# Nanobody mutations against a bacterial universal stress protein

Target, a bacterial universal stress protein: MTDYYKNILVPVDGSEQSYKAVDEAIRIARLNHAKLHVLTVKDINKYYGAVHKGIVETPGLDQLAQDILANSKDIIREQVEYETYEIAGKPKLRIVNFAEEEDKNIDLIVIGATGTDMFDRLLVGSTTNYVINHAPCNVIVIKK

Starting nanobody, numbered sequentially along the chain: EVQLVESGGGLVQAGGSLRLSCVASGITLSYGLVAWYRQPPGNERDWVATITLRSTNYADSVKGRFTVSRDNAKNTLYLQMNSLEPEDTATYYCWDYLGDIWGQGTLVTVSS

Predicted structure:
């Protein structure tokens, strides 16, 4: 029995690599009897509006977040203990802040090398690069 | 290079139909939120429709007349526009949330 990790953070953004990170996190969690914390961040900086009574909104962002978490739940099923989280903000900042929360006791982050906006799979995306450099714990980067 | 290219616009009579296409390169549309917007002449850009992983949503003004869909094999977003009205006259744009990128737009003119 490995006892290195108890609480594993898995950021998901809907990309193929983020779901592969969920798959790998499941394997690690099973070996360690760890809990998965599946986090999706609604990026408020990609905000733009439909003008309606002066109110500006991002149509579909909540639904996208719900869909991403639903797909993650379909992958995890009942293989390991997990919780899901939907937070608004800048992904790279919220991921690191989530890992720093004392109540979560995150001791590993499993994250895809790139998101859905990268066409060169050899590059590490800006979110992942930020998380590697600022996370308070070990980070495993999933390339493929 | 990430790029979105709209096509399929043109002149159509009221009551007619058009299908717009948005072809993506450098980004995969099937994993995220993609939307259609339109900008009527002299007005602000208005939201039309959104497609996510599992859901579609429409502005009230187009519900029941417009249908958004996606062809993952062609990395293409579609907007089927039926029962067109003169008020639908606009330049139509596609937008990708993850890339935060717009297409160049395609003009739709609906005549009386």

All structures and binding outcomes here come from prediction, and none from measurement.

## T28H + L33F + W95F

In the nanobody's CDR1, T28 grazes target T116 and L33 rests against target G60 and L64, while W95 in CDR3 skims target K46. The combination is predicted to weaken binding greatly. No reliable pose emerges, and the responsible mutation cannot be identified.

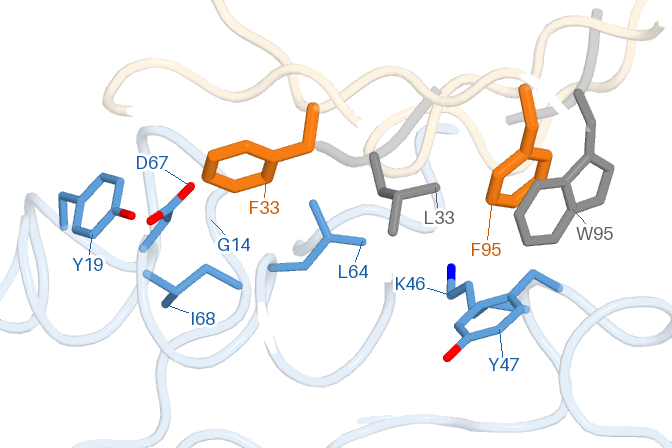
L33F and W95F near target K46, Y47 and L64, with old side chains gray, new ones orange and target residues blue. Each close-up shows one of several predicted models, with close polar atoms joined by dashes; some don't hold up in repeat predictions, and the text doesn't count them.

## T52F + Y97F + L98W

T52 in CDR2 contacts target L64 and hydrogen-bonds to D67. In CDR3, Y97 lies against target D43, K46, L61 and L64, bonding to the D43 backbone. The backbones of Y97 and L98 bond to target K46, and L98 also touches T116. This candidate is far inferior by the score. Its placement is uncertain, but F52 cannot keep threonine's hydroxyl bond, and the larger rings may crowd the interface.

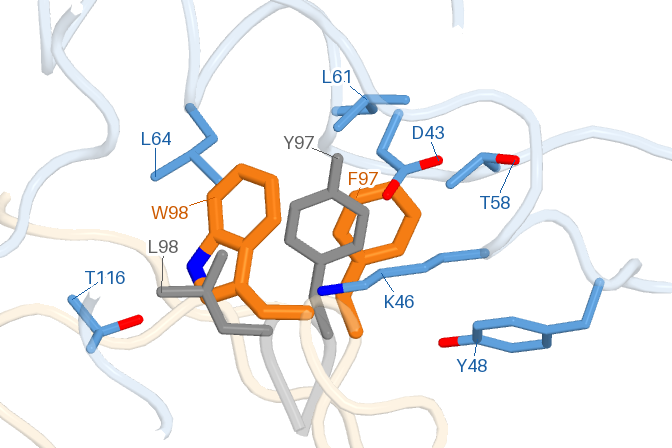
Y97F and L98W overlaid on the earlier pose, near target D43, K46 and T116.

## T28S + S55D + Y97R

Alongside T28 and Y97, this candidate changes S55, a CDR2 residue hydrogen-bonded to target Q63. Predicted binding is sharply reduced. The model finds no dependable pose; possibly D55 is repelled by target D67, or R97 by target K46.

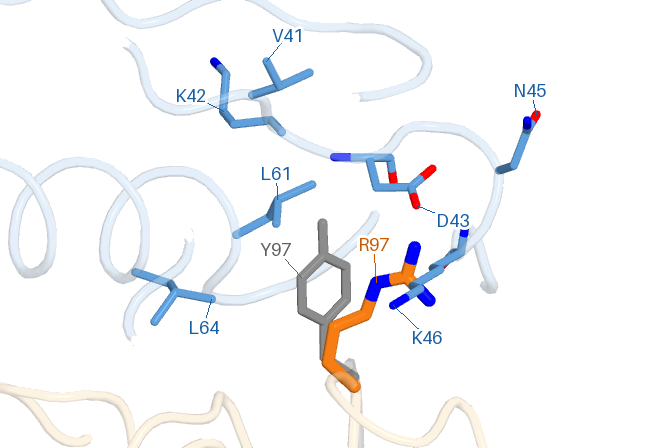
Y97R overlaid on the earlier pose, near target D43, K46 and L61.

## Y31F + Y97R

Y31 in CDR1 touches target S15, E16 and T116 and hydrogen-bonds to E16, while Y97 covers target L61 and L64. The pair is expected to hurt binding. The pose is again unresolved, though a charged arginine seems a poor substitute for a ring against leucines.

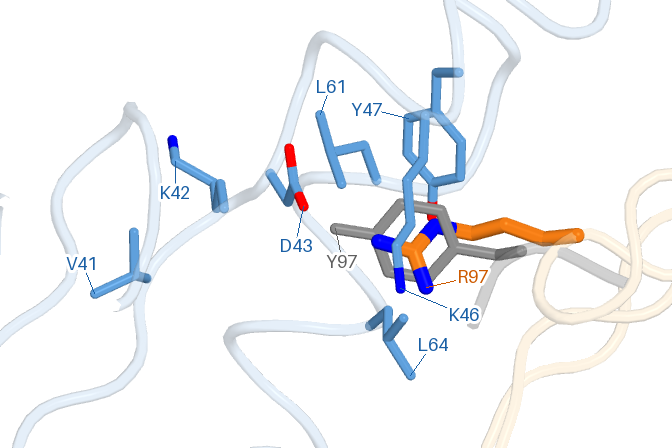
Y97R near target K46, L61 and L64.

## T52M + Y97R

Here Y97R accompanies replacement of T52, the hydrogen-bond partner of target D67. The candidate is a much poorer predicted binder. It cannot be placed with confidence, and methionine's lack of a hydroxyl may contribute. Every candidate carrying R97 loses ground, although none tests it alone.

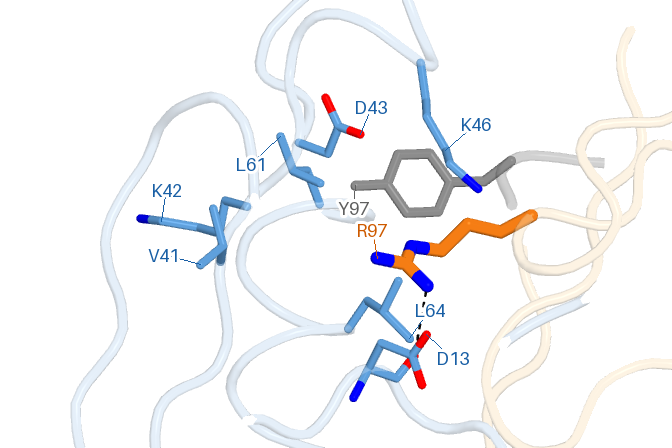
Y97R among target D43, K46, L61 and L64.

## Y31D + W95L

These mutations replace the ring of Y31, beside target E16, and that of W95, at the edge of target K46. Predicted binding falls steeply. No trustworthy pose results, but repulsion between D31 and target E16 is plausible, as is a cavity left by the smaller L95.

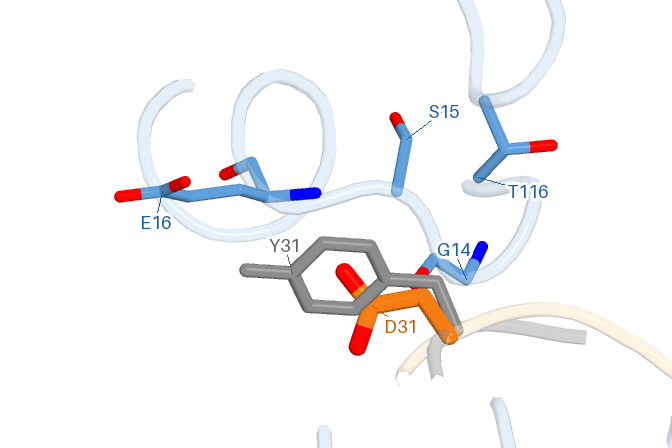
Y31D overlaid on the earlier pose, near target S15, E16 and T116.

## T50S + L98H + D100S

T50 in CDR2 brushes target P59 and G60. In CDR3, L98 contacts target K46 and T116, and D100 leans on K46. The set is predicted to strengthen binding and becomes the working design.

H98 retains the backbone bond to target K46 and adds a hydrogen bond to T116, while both serines make only slight contact. Nanobody Y31 loses its bond to target E16 but reaches G14, T52 meets target Q63, and W95 meets target Y47. The new bond and packing may account for the gain, though no mutation is isolated.

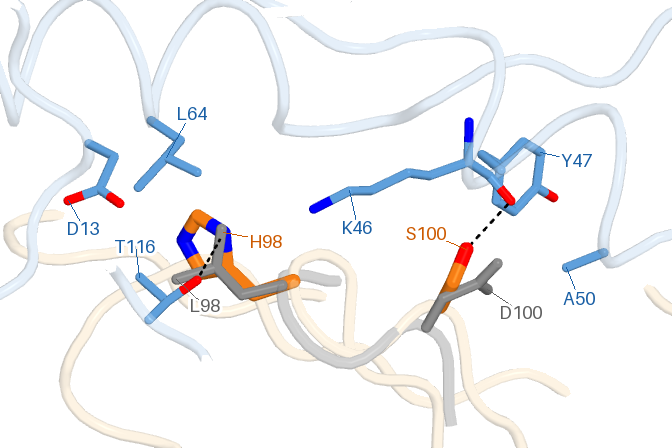
L98H and D100S near target K46, Y47 and T116.

## Y31N + R54L + S100W

Y31 now touches target G14, S15, E16 and T116, and S100 grazes target K46. R54 in CDR2 contacts target D67 and A70, hydrogen-bonds to N71 and forms a salt bridge with D74. These changes are expected to hurt binding badly. The pose is undetermined; leucine may suit this acidic patch poorly, and W100 may be too bulky.

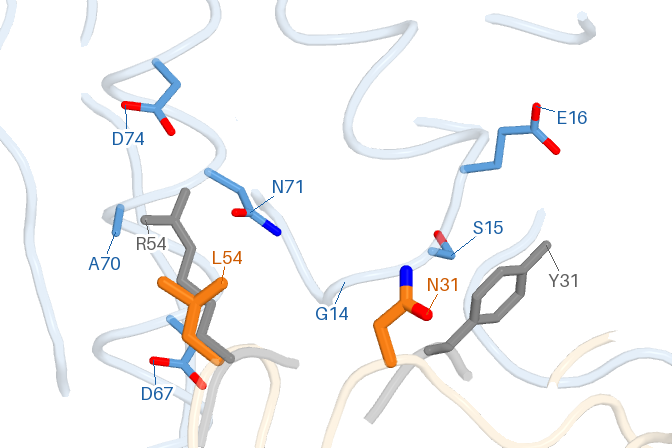
Y31N and R54L overlaid on the earlier pose, near target E16, D67 and D74.

## S55P + Y97T + S100H

S55 sits against target Q63, Y97 spans target D43, K46, L61 and L64, and S100 lies at the fringe of K46. By the score, the candidate is markedly inferior. It has no convincing pose. Proline may distort CDR2, and threonine is probably too short to cover the target leucines.

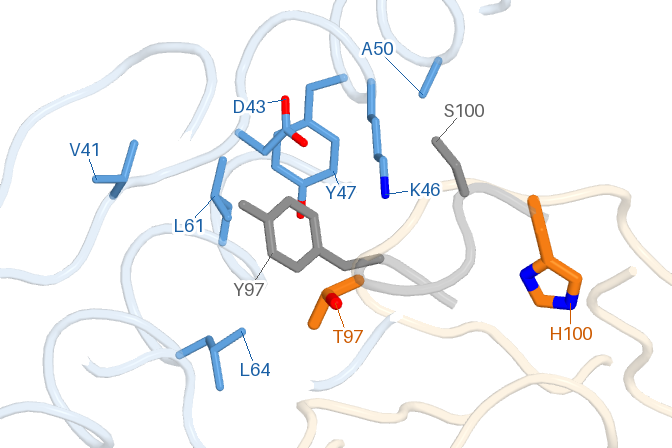
Y97T and S100H near target K46, Y47 and L61.

## G32L + L53F + Y97F

G32 in CDR1 scarcely reaches target L64. L53 in CDR2 contacts target L64, D67 and I68, and Y97 still bonds to the target D43 backbone. Predicted binding is improved, and all three mutations enter the working design.

The pose shifts. L32 meets target G14, L64 and T116, F53 extends to target N71, and F97 keeps target K46 and L64 while releasing D43. Nanobody S55 bonds to target Q63 and D67, and Y31 leaves target G14, S15 and E16. Fuller hydrophobic burial of target L64 probably helps. Y97F also appeared with T52F + L98W, so that earlier loss may reflect its companions.

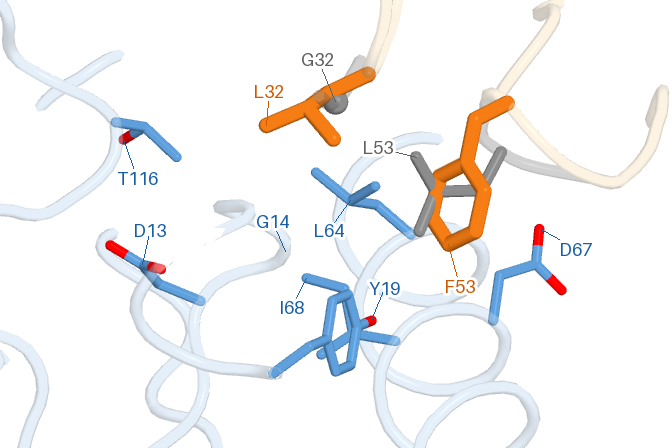
L53F and G32L near target G14, L64 and I68.

## R54K + H98S

R54 contacts target D67 and A70 and pairs with D74, whereas H98 no longer has a stable target partner. The candidate is a better predicted binder and replaces the working design.

K54 touches only target D67, and S98 skims target K46. Nanobody S55 exchanges its hydrogen bond to target Q63 for packing, N57 also settles against Q63, and W95 against target K46. These contacts do not clearly explain the gain, but the salt bridge appears dispensable.

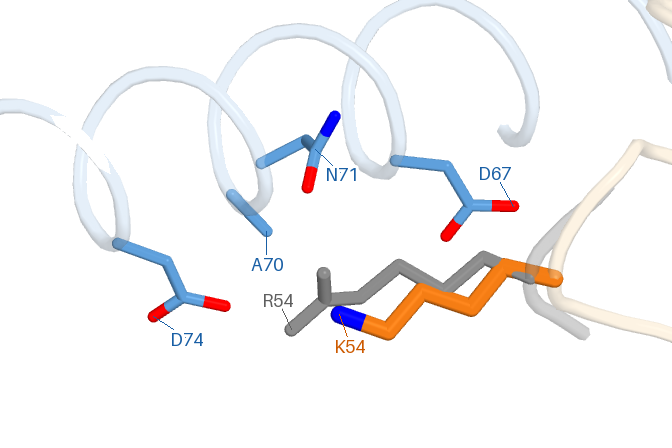
R54K near target D67, A70, N71 and D74.

## F53Y + F97Y

Each mutation adds a hydroxyl to a ring: F53 lies on target L64, D67, I68 and N71, and F97 on target K46, L61 and L64. Together they are predicted to weaken binding.

Y53 bonds to target Y19 and the D67 backbone but leaves I68 and N71, and Y97 lacks the backbone bond to target K46. Nanobody framework residue W102 loses its bond to the target Y47 backbone. The new hydrogen bonds apparently fail to offset these losses.

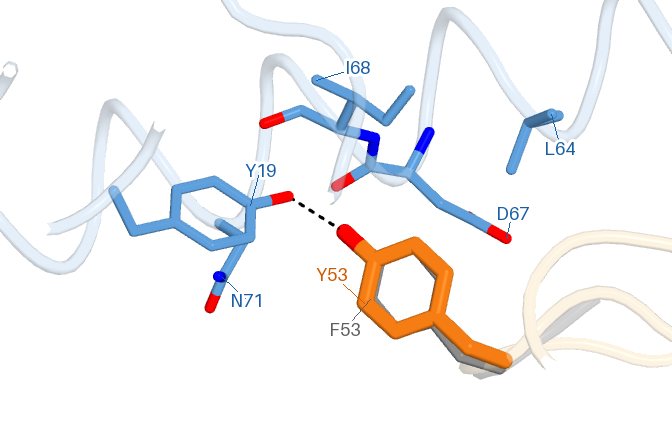
F53Y near target Y19, D67 and I68.

## L32N + F97H

L32 contacts target G14 and L64, and F97 also covers L64. With both replaced, predicted binding is greatly reduced. N32 only brushes target T116, H97 keeps target K46 and L61 but not L64, and nanobody Y37 and W102 lose target Y47. Smaller polar side chains probably leave target L64 poorly buried.

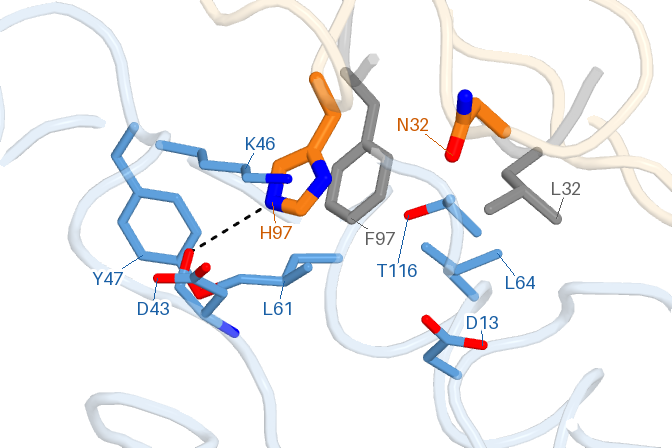
F97H and L32N near target K46, L61 and L64.

## T52N + F53L + S55D

T52 and S55 both touch target Q63 and hydrogen-bond to D67, while F53 covers target L64 and I68. The candidate is a far poorer predicted binder. No reliable pose is found. Since L53 was accommodated earlier, losing the hydroxyls and adding negative charge beside target D67 are the likelier causes.

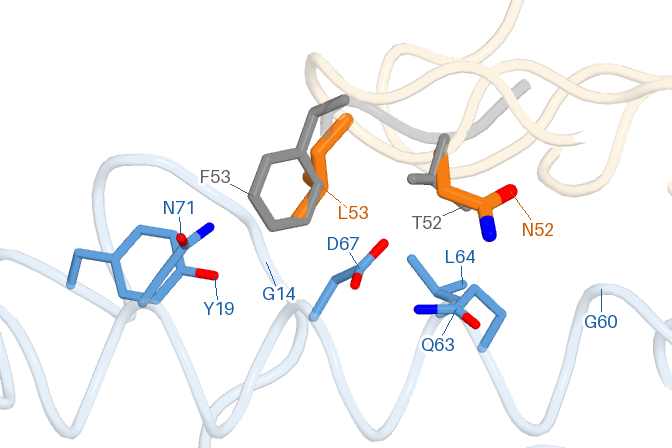
F53L and T52N near target Q63, L64 and D67.

## F53N + N57D

F53 rests on the target helix from L64 to N71, and N57 in CDR2 hydrogen-bonds to target Q63. The mutations are expected to hurt binding severely. N53 makes no lasting contact, and D57 touches target Q63 without the bond. Nanobody S55 gains bonds to Q63, but probably cannot compensate for the missing ring.

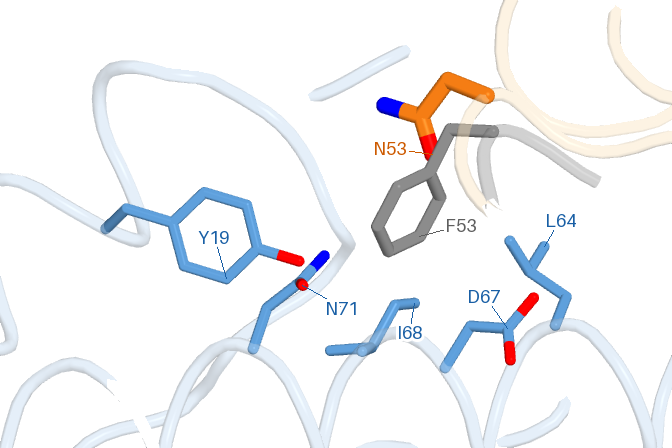
F53N near target L64, D67, I68 and N71.

## S50T + F97Y + S100D

These mutations restore starting residues where S50 grazes target G60, F97 contacts target K46, L61 and L64, and S100 hydrogen-bonds to K46. The result is inferior by the score.

T50 presses on target G60, Y97 preserves the ring's contacts, and D100 touches target K46 without a hydrogen bond, despite the opposite charges. Nanobody W102 again loses its bond to the target Y47 backbone, as in the other F97Y candidate, suggesting that the hydroxyl may disturb neighboring contacts.

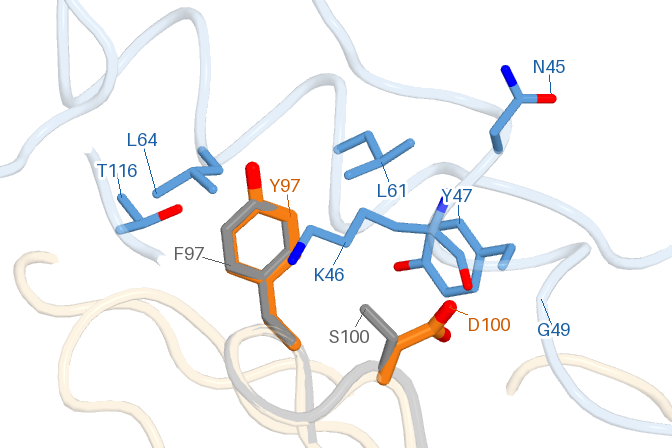
F97Y and S100D near target K46, Y47 and L61.

## Final design

The best design carries G32L + T50S + L53F + R54K + Y97F + L98S + D100S. It has a confidently modelled interface and is a far better predicted binder than the start.

Final sequence: EVQLVESGGGLVQAGGSLRLSCVASGITLSYLLVAWYRQPPGNERDWVASITFKSTNYADSVKGRFTVSRDNAKNTLYLQMNSLEPEDTATYYCWDFSGSIWGQGTLVTVSS

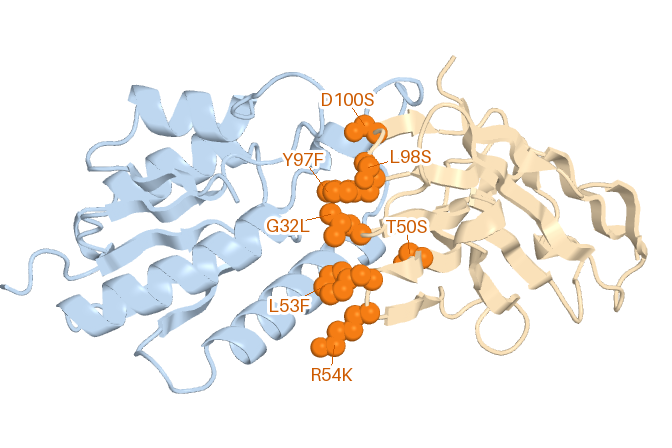
The final complex, with the target pale blue, the nanobody pale orange and side chains differing from the start as orange spheres.

## What the predictions favor

The predictions favor hydrophobic cover for target L64 and its neighbors, supplied by nanobody L32, L33, F53 and F97. Phenylalanine is preferred at 53 and 97, although these preferences come from combined mutations.

Target Q63 and D67 suit small, neutral hydrogen-bonding side chains, here nanobody T52, S55 and N57, with K54 alongside D67. Target K46 takes bonds from nanobody S100 and the F97 backbone. Nanobody aromatics Y37, W95 and W102 surround target Y47, and W47 rests on target P59.

The predictions disfavor polar or charged replacements at nanobody positions 32, 53 and 97, larger side chains at 52, and aspartate at 55 or 57. An added hydrogen bond does not appear to justify losing the packing around target L64 and I68.